# Changes to a minibinder against the MetE N-terminal domain-containing protein

The target was the cobalamin-independent methionine synthase MetE N-terminal domain-containing protein.

Target sequence: MIDIQLTGIFPRSNELIKTTWDYEKGKIGKKDLENRIKQDAKHIIELQVKAGFKYTTDGMLLWQDLFRPFIENVDGITSGPLTRWFDNNTFFRKPIINDKLKTKERFIYKYIQTIPLSDKLFWKAILPGPFTFAKLSSNIYYDDFKKLLLDLSQIFKVEVEDLTNKGISFIQFNEPAITWYKLTDKELDFIKDVYKIITDDLNTKTCIHTYFGDASPVLSSLLDYPVDYIGIDFYSTTFEEIKNLSVSKGLLCGCIDARNSFLENPSNIFSFIKDIKEHMEPKDIIISPNCDLEFLPRNIAEKKVVILGNVLRMLEEKL

Starting binder sequence: MENFSDEDFIEFAKNLVFKLVYDGENEILEKLQEKFPEYDFQEDLEKLVRNKEFQEYLKKILKQ

Modelled complex:
């Protein structure tokens, strides 16, 4: 099976930017802002449908960053300073964990706009991974990082169950910290146990997506995790370093550059995916951007969605 | 890191300034506002990101 998917926040239109400012200045009401957000989400979904996406996103337009819904809804977390994603020119509010983590109700689905354009359309949710969330948080409450991860795993477990019950059929956990830091085998084993808790009895396709860092040192460990797909950023991981590793799992291949406005040649991507199939023999392949398209020009991001569709058609015709 | 044409960089800068202003107080926004105090970063967004001095200063900050 070969699919195409998005991997994060999509850039907002200029119209949405202007409408957001008009709302904050009191020139328009909340309903006008909500309508503009819905219109942008509908357009992003339409682009994906036209390109042939099976699992779609709403562009995550309600997410100010990957961590923000947790900061806004989980007791024990407050908002810290605006922080750079490692050495990248993308940003998040650093979560500050200052008390025991608790939730009163489910919250993630409130940030997802499912607009039914077709009966054949399936929905993908993109979440932070628990390790990346914990590692990039300022923890001033838990005296043991493993205890923090275990409490997070319970929050993630009930949220992914809620998403599944509400019709989400693909869940991606964004885990750039797994590849950015040098993790020991013990650390990787514990993260595996965290994912066992989260995915226990889950009837939804799952992906752990890594990016920004080189996955080659950890990929063999990640392939034993209880998820359907492992995602790789091929602008940070060299194919030559991993090509001899047999994959009995799905691969999400991040081979559209989300930090470069240069438009990829579909034939080059097609050839690259053929090489992956021949050497690694993955069960299933997803073709995607390597990370969030959020900071690309909106028109460039839209053209990259079209490129994904063109690559899919080439692969379906010749494979 | 980012590889943009001049027009693509202008659009990237729009997206970034939107994020910085919408998120509220941060060091990057403070540096930009100190350097360009004559601009309202919301009302003058288009004019701001097309200013060549702003573009060069932003590129300098982002390399850090």
């Amino acid at each position: 099976m070969i699919d195409i998917q998005l991997t994060g926040i999509f850039p907002r239109s200029n119209e949405l930017i202007k409408t957001t400012w008009d709302y904050e200045k009191g020139k328009i009401g909340k309903k006008d802002l909500e309508n503009r957000i819905k219109q942008d989400a509908k357009h992003i979904i339409e682009l994906q449908v036209k390109a042939g996406f099976k699992y779609t996103t709403d562009g995550m337009l309600l997410w100010q960053d990957l961590f923000r819904p947790f900061i806004e809804n989980v007791d024990g977390i407050t908002s810290g300073p605006l922080t750079r994603w490692f050495d990248n020119n993308t940003f998040f509010r650093k979560p500050i964990i200052n008390d025991k983590l608790k939730t009163k109700e489910r919250f993630i689905y409130k940030y997802i706009q499912t607009i039914p354009l077709s009966d054949k359309l399936f929905w993908k949710a993109i979440l932070p991974g628990p390790f990346t969330f914990a590692k990039l948080s300022s923890n001033i409450y838990y005296d043991d990082f493993k205890k923090l991860l275990l409490d997070l795993s319970q929050i993630f477990k009930v949220e992914v169950e809620d998403l599944t019950n509400k019709g989400i059929s693909f869940i991606q956990f964004n885990e750039p910290a797994i590849t950015w830091y040098k993790l020991t085998d013990k650390e990787l084993d514990f993260i595996k146990d965290v994912y066992k808790i989260i995915t226990d009895d889950l009837n939804t396709k799952t992906c752990i997506h890594t990016y920004f860092g080189d996955a080659s040192p950890v990929l063999s460990s990640l392939l034993d995790y209880p998820v359907d797909y492992i995602g790789i950023d091929f602008y940070s991981t060299t194919f030559e370093e991993i090509k001899n590793l047999s994959v009995s799992k799905g691969l999400l291949c991040g081979c559209i550059d989300a930090r470069n406005s240069f438009l990829e040649n579909p034939s080059n991507i097609f050839s690259f995916i053929k090489d992956i199939k021949e050497h690694m023999e993955p069960k299933d392949i997803i073709i995607s951007p390597n990370c969030d398209l959020e900071f690309l020009p909106r028109n460039i991001a839209e053209k990259k969605v079209v490129i994904l569709g063109n690559v899919l058609r080439m692969l379906e015709e010749k494979l | 890191m980012e590889n943009f044409s001049d027009e693509d960089f202008i659009e990237f800068a729009k997206n970034l300034v939107f994020k910085l202003v919408y998120d509220g107080e941060n060091e990057i926004l403070e540096k930009l506002q100190e350097k360009f105090p004559e601009y309202d970063f919301q009302e003058d967004l288009e004019k701001l990101v097309r200013n060549k001095e702003f573009q060069e200063y932003l590129k300098k900050i982002l390399k850090q």

All structures and binding outcomes described here were computed, not measured.

## Variant 1: F12K and G24Q

With F12K and G24Q on the binder, predicted binding fell far below that of the starting design. In the binder's first helix, Phe12 had rested against target Phe295, while Gly24, in a loop, had grazed target Arg93. The variant could not be placed reliably on the target. Lysine may be a poor partner for an aromatic ring, or the loop may need glycine's flexibility. Neither change was kept.

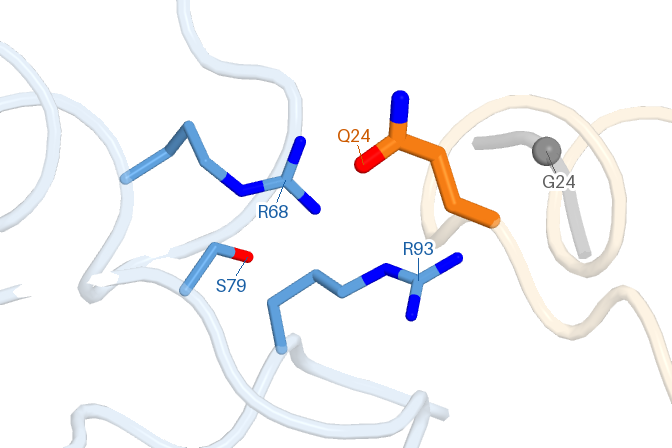
G24Q laid onto the starting pose, with the old residue in gray, the new in orange, and target Arg68, Ser79 and Arg93 in blue. These views use one predicted model apiece and draw its polar contacts as dashes; the text follows the consensus of the predictions, so the two can differ.

## Variant 2: D8F

According to the prediction, the D8F variant bound far worse than the starting design, which remained the current lead. Asp8, in the binder's first helix, had hydrogen-bonded to target Ser261 and touched Pro297. No dependable binding arrangement emerged with phenylalanine, which cannot form that bond and may also have been too bulky.

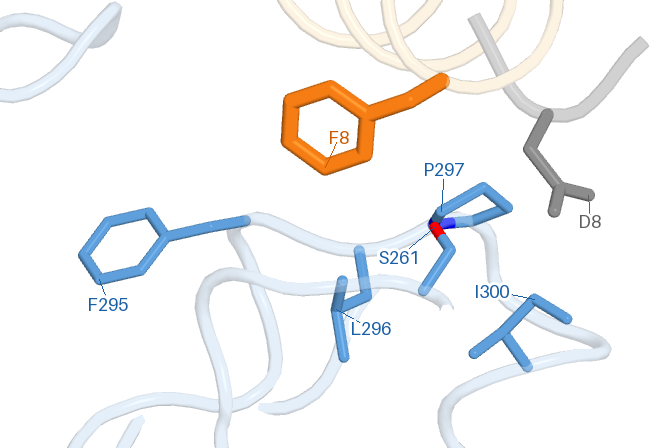
D8F beside target Ser261, Phe295, Leu296, Pro297 and Ile300.

## Variant 3: Q42M

The sequence containing Q42M was predicted to bind more tightly and became the current lead. Binder Gln42, in a loop, had lain against target Trp21 and Lys25, hydrogen-bonding to the latter. Methionine kept the packing without the bond, and binder Asp40 lost its salt bridge to target Lys25. A nonpolar chain beside the tryptophan ring plausibly outweighed those polar losses.

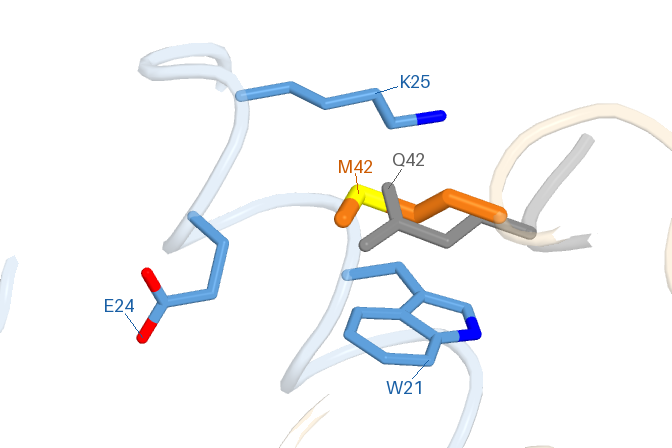
Q42M beside target Trp21, Glu24 and Lys25.

## Variant 4: M1L and E2N

The M1L and E2N variant was modelled as a far weaker binder than the current lead and was dropped. At the binder's N terminus, Met1 had leaned on target Arg259. Binder Glu2 had hydrogen-bonded to target Asn260 and paired its backbone with those of Arg259 and Ser261.

In the variant the binder shifted: Leu1 only brushed target Asn89, Asn2 had no steady partner, and binder Asn3 and Phe4 lost contacts with the target's Asn260 and Ser261. New contacts elsewhere apparently could not make up for releasing this loop.

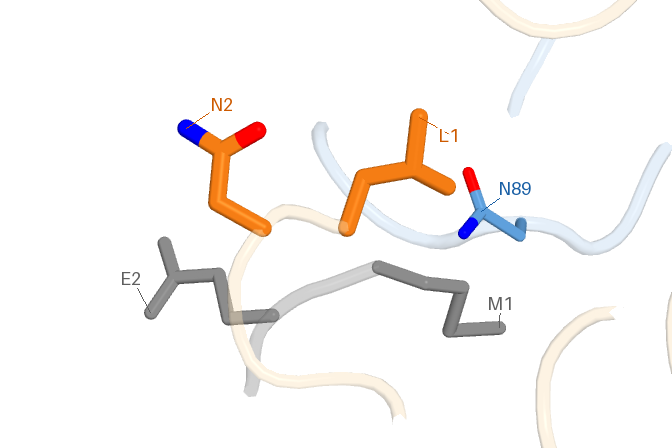
M1L and E2N near target Asn89, with the old binder laid onto the new pose.

## Variant 5: N3D and F18Y

The computed verdict on N3D with F18Y was a loss of binding, so the current lead stood. Near the binder's N terminus, Asp3 bonded to target Ser261 through its backbone but lacked the hydrogen bond Asn3 had made to target Asn260. In the first helix, Tyr18 touched the same target residues as Phe18: Arg12, Ile17, Thr20 and Trp21. Losing the asparagine amide is a possible cause, though neither change was tested alone.

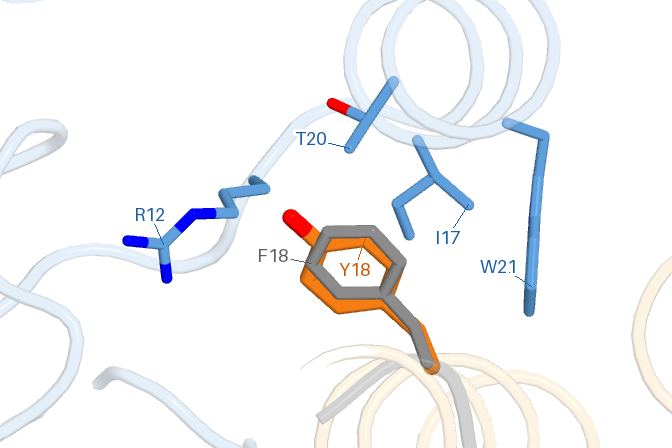
F18Y among target Arg12, Ile17, Thr20 and Trp21.

## Variant 6: L16I

L16I on the binder sent predicted binding sharply down from the current lead, and the variant was set aside. From the first helix, Leu16 had reached both Phe91 and Phe295 of the target. Isoleucine, which branches closer to the backbone, reached only Phe295, and binder Asn3 also lost its hydrogen bond to target Asn260. In this sequence, leucine's shape seemed better suited to spanning the two rings.

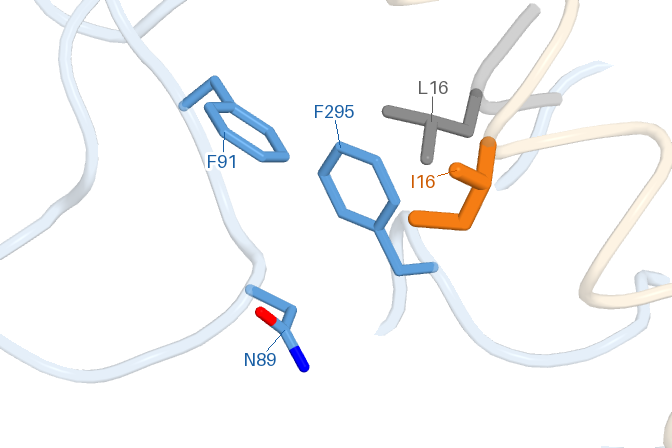
L16I beside target Asn89, Phe91 and Phe295.

## Variant 7: F18Y and M42D

According to the prediction, the F18Y and M42D variant bound about as well as the current lead, which was retained. Binder Tyr18 again kept phenylalanine's contacts. Asp42 preserved the loop's packing against target Trp21 and Lys25 and added a salt bridge to that lysine. Other contacts disappeared, including a salt bridge from binder Asp23 to target Arg93, so gains and losses may have cancelled.

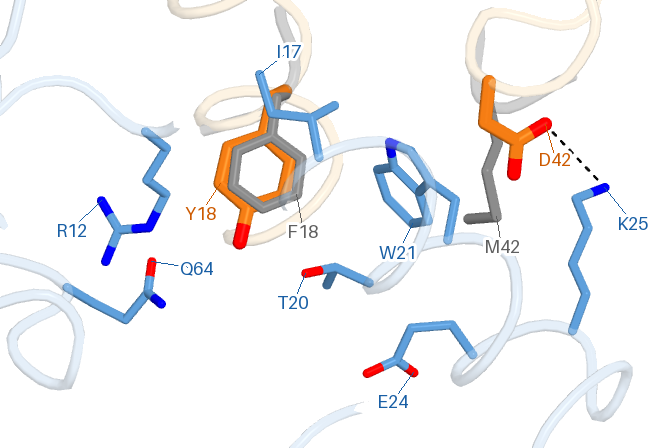
F18Y and M42D with target Arg12, Ile17, Thr20, Trp21, Glu24, Lys25 and Gln64.

## Variant 8: D8V

The sequence containing D8V was predicted to bind more loosely than the current lead and was not kept. Valine fitted against target Ser261 and Pro297 but could not replace aspartate's hydrogen bond to the serine. Binder Asn3 and Glu11 lost hydrogen bonds too. Together with D8F, this suggested that the polar contact at position 8 helped seat this end of the binder.

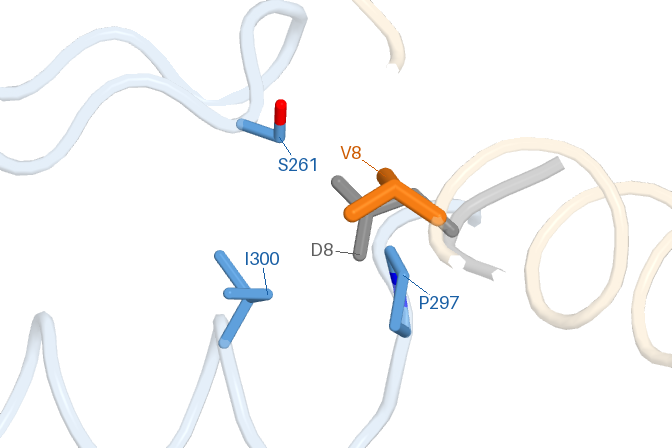
D8V beside target Ser261, Pro297 and Ile300.

## Variant 9: M42K and L45F

The M42K and L45F variant was a stronger predicted binder and became the current lead. Leu45, in the binder's third helix, had scarcely reached target Ile17 and Trp21, whereas phenylalanine settled against both. Binder Lys42 stayed on target Trp21 but gave up contact with Lys25. The larger ring probably covered the hydrophobic patch better, and lysine could complement nearby target Glu24, so either change may have contributed.

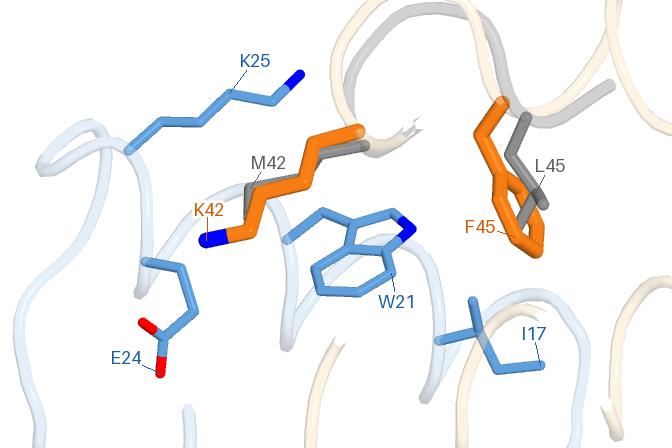
M42K and L45F with target Ile17, Trp21, Glu24 and Lys25.

## Variant 10: L16W and F45I

For L16W with F45I, the prediction was a loss of binding, leaving the current lead in place. Binder Trp16 retained contact with target Phe91 and Phe295 and added a hydrogen bond to the backbone of Asn89. Binder Ile45, however, lost target Ile17 and only skimmed Trp21. Uncovering that patch was the more visible cost, although tryptophan's bulk could also have mattered.

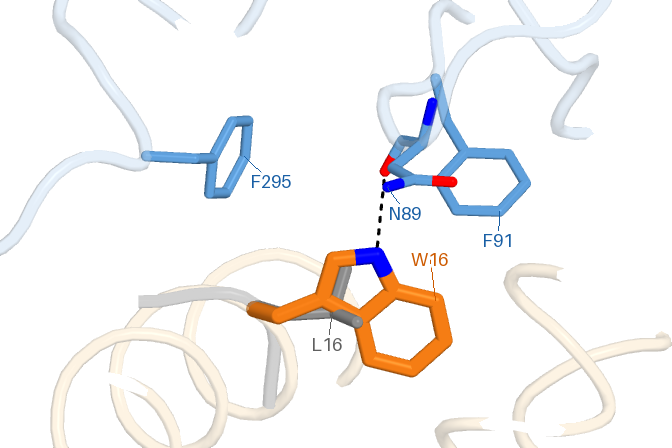
L16W beside target Asn89, Phe91 and Phe295.

## Variant 11: L62I

With L62I on the binder, predicted binding stayed roughly level with the current lead, and the change was not adopted. Leu62, in the fourth helix, had rested against target Asn89, while isoleucine met that residue through a backbone hydrogen bond instead. The site appeared to tolerate either branching pattern.

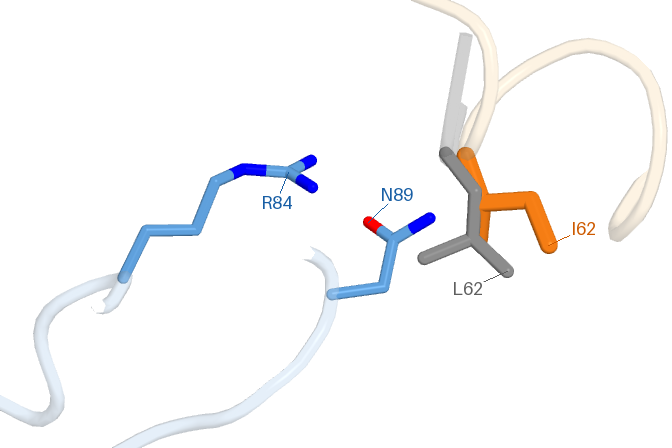
L62I near target Arg84 and Asn89.

## Variant 12: F4S and V21L

According to the prediction, the F4S and V21L variant bound far worse than the current lead, and it was discarded. Phe4, in the binder's N-terminal loop, had nestled against target Ser261, Leu296 and Pro297, but the small, polar serine held no lasting contact. Val21, in the binder's first helix, had pressed on target Trp21, whereas leucine only grazed it and Ile17. The binder also sat differently, perhaps because it lost an aromatic anchor or because leucine fitted poorly.

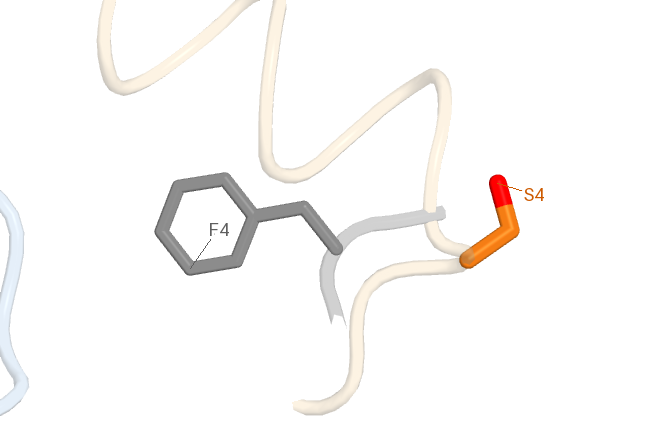
F4S with the old binder laid onto the new pose and no target residue close enough to draw.

## Variant 13: Y22Q and L62Q

The sequence containing Y22Q and L62Q was computed to bind far more loosely than the current lead and went no further. Tyr22, in the binder's first helix, had spread across target Thr20, Trp21, Glu24 and Gln64, and binder Leu62 had touched target Asn89. No trustworthy complex emerged for the variant. Flexible, polar glutamines probably could not replace the broad ring, the nonpolar chain or both.

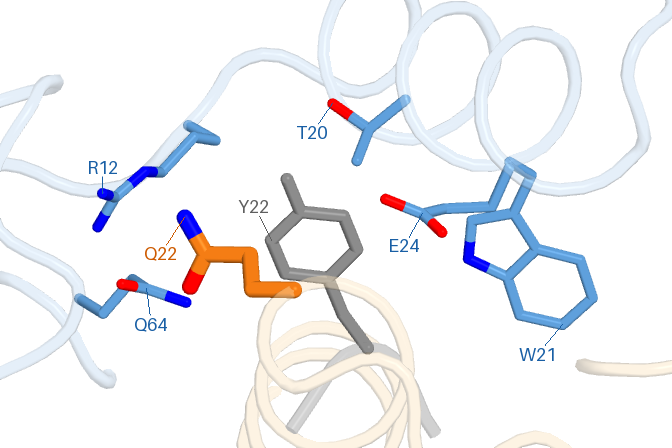
Y22Q among target Arg12, Thr20, Trp21, Glu24 and Gln64.

## Variant 14: E2K and L16I

The E2K and L16I variant was modelled as a stronger binder and became the current lead. Binder Glu2 had sat near the like charge of target Asp257. Lysine removed that repulsion and kept the backbone pairing with target Arg259 and Ser261, though it lost the hydrogen bond to Asn260. Binder Ile16 again touched target Phe295 but not Phe91.

Among other adjustments, binder Asn15 gained a hydrogen bond to the backbone of target Phe295, while binder Lys19 lost its salt bridge to target Glu294. Since L16I alone had been very costly, charge relief is a likely explanation. However, positions 42 and 45 had changed since then, and E2K was never tested alone.

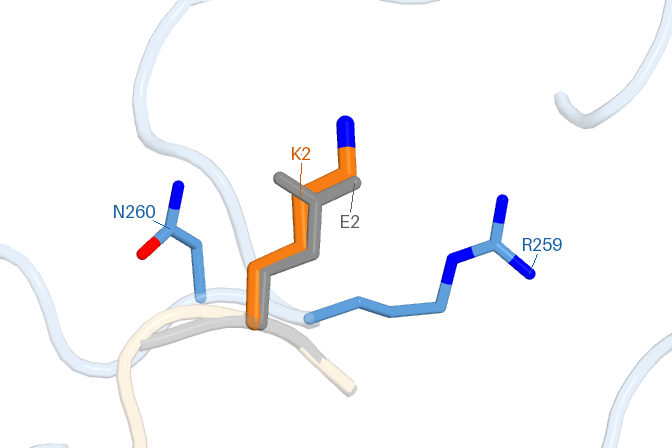
E2K beside target Arg259 and Asn260.

## Variant 15: K42Q and F45L

The computed verdict on K42Q with F45L was a large loss of binding relative to the current lead. Binder Lys42 had lain on target Trp21 and formed a salt bridge with Glu24, while binder Phe45 had covered target Ile17 and Trp21. Restoring both starting residues left no reliable placement, which supported the value of the pair without separating their roles.

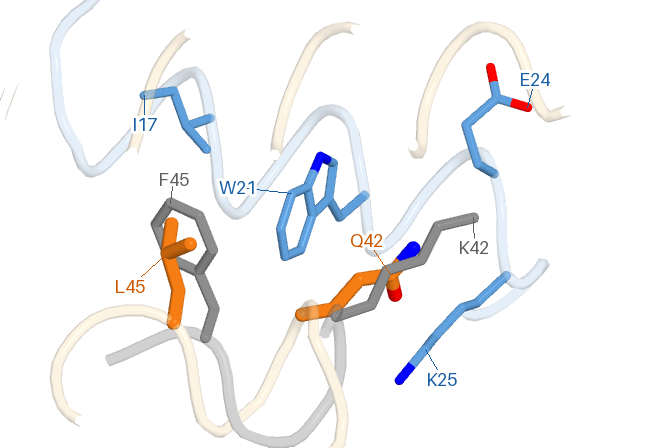
K42Q and F45L with target Ile17, Trp21, Glu24 and Lys25.

## The final design

Variant 14 was the best overall, with predicted binding far above the starting design and a confidently modelled interface. Relative to the start, it carried E2K, L16I, Q42K and L45F.

Final binder sequence: MKNFSDEDFIEFAKNIVFKLVYDGENEILEKLQEKFPEYDFKEDFEKLVRNKEFQEYLKKILKQ

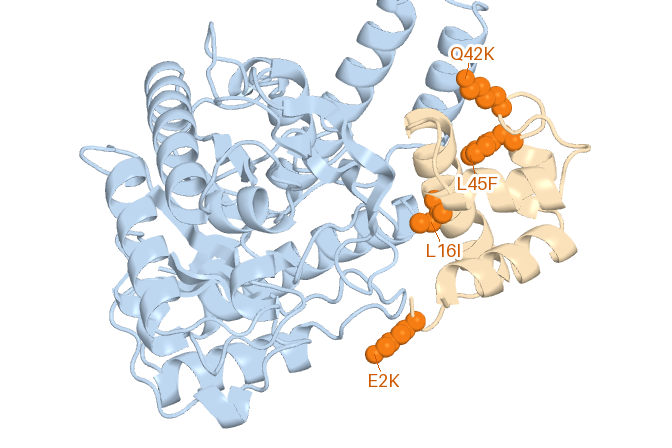
The final complex, with the target in pale blue, the binder in pale orange and the side chains that differ from the start as orange spheres.

## What the predictions favored

Around target Ile17 and Trp21, the predictions favored broad nonpolar cover, supplied by binder Phe18, Val21, Tyr22 and Phe45. Position 42 accepted several chemistries, with lysine doing best alongside Phe45, where it could both touch the tryptophan and pair with target Glu24.

Along target residues 257 to 261, they favored a binder N terminus held by backbone hydrogen bonds, apparently with lysine in preference to glutamate at position 2. Binder Asn3 and Asp8 supplied further hydrogen bonds. Next to these, binder Phe4, Phe12 and an aliphatic residue at 16 covered target Phe295 to Pro297. Binder Lys19, Asp23 and Glu43 added salt bridges but were never varied.

The predictions argued against nonpolar replacements for Asp8 and against L16I on its own. Every variant that replaced an aromatic residue at binder position 4, 12, 22 or 45 with a nonaromatic one also fared worse, so keeping those rings was the safer choice, although each such variant carried a second change.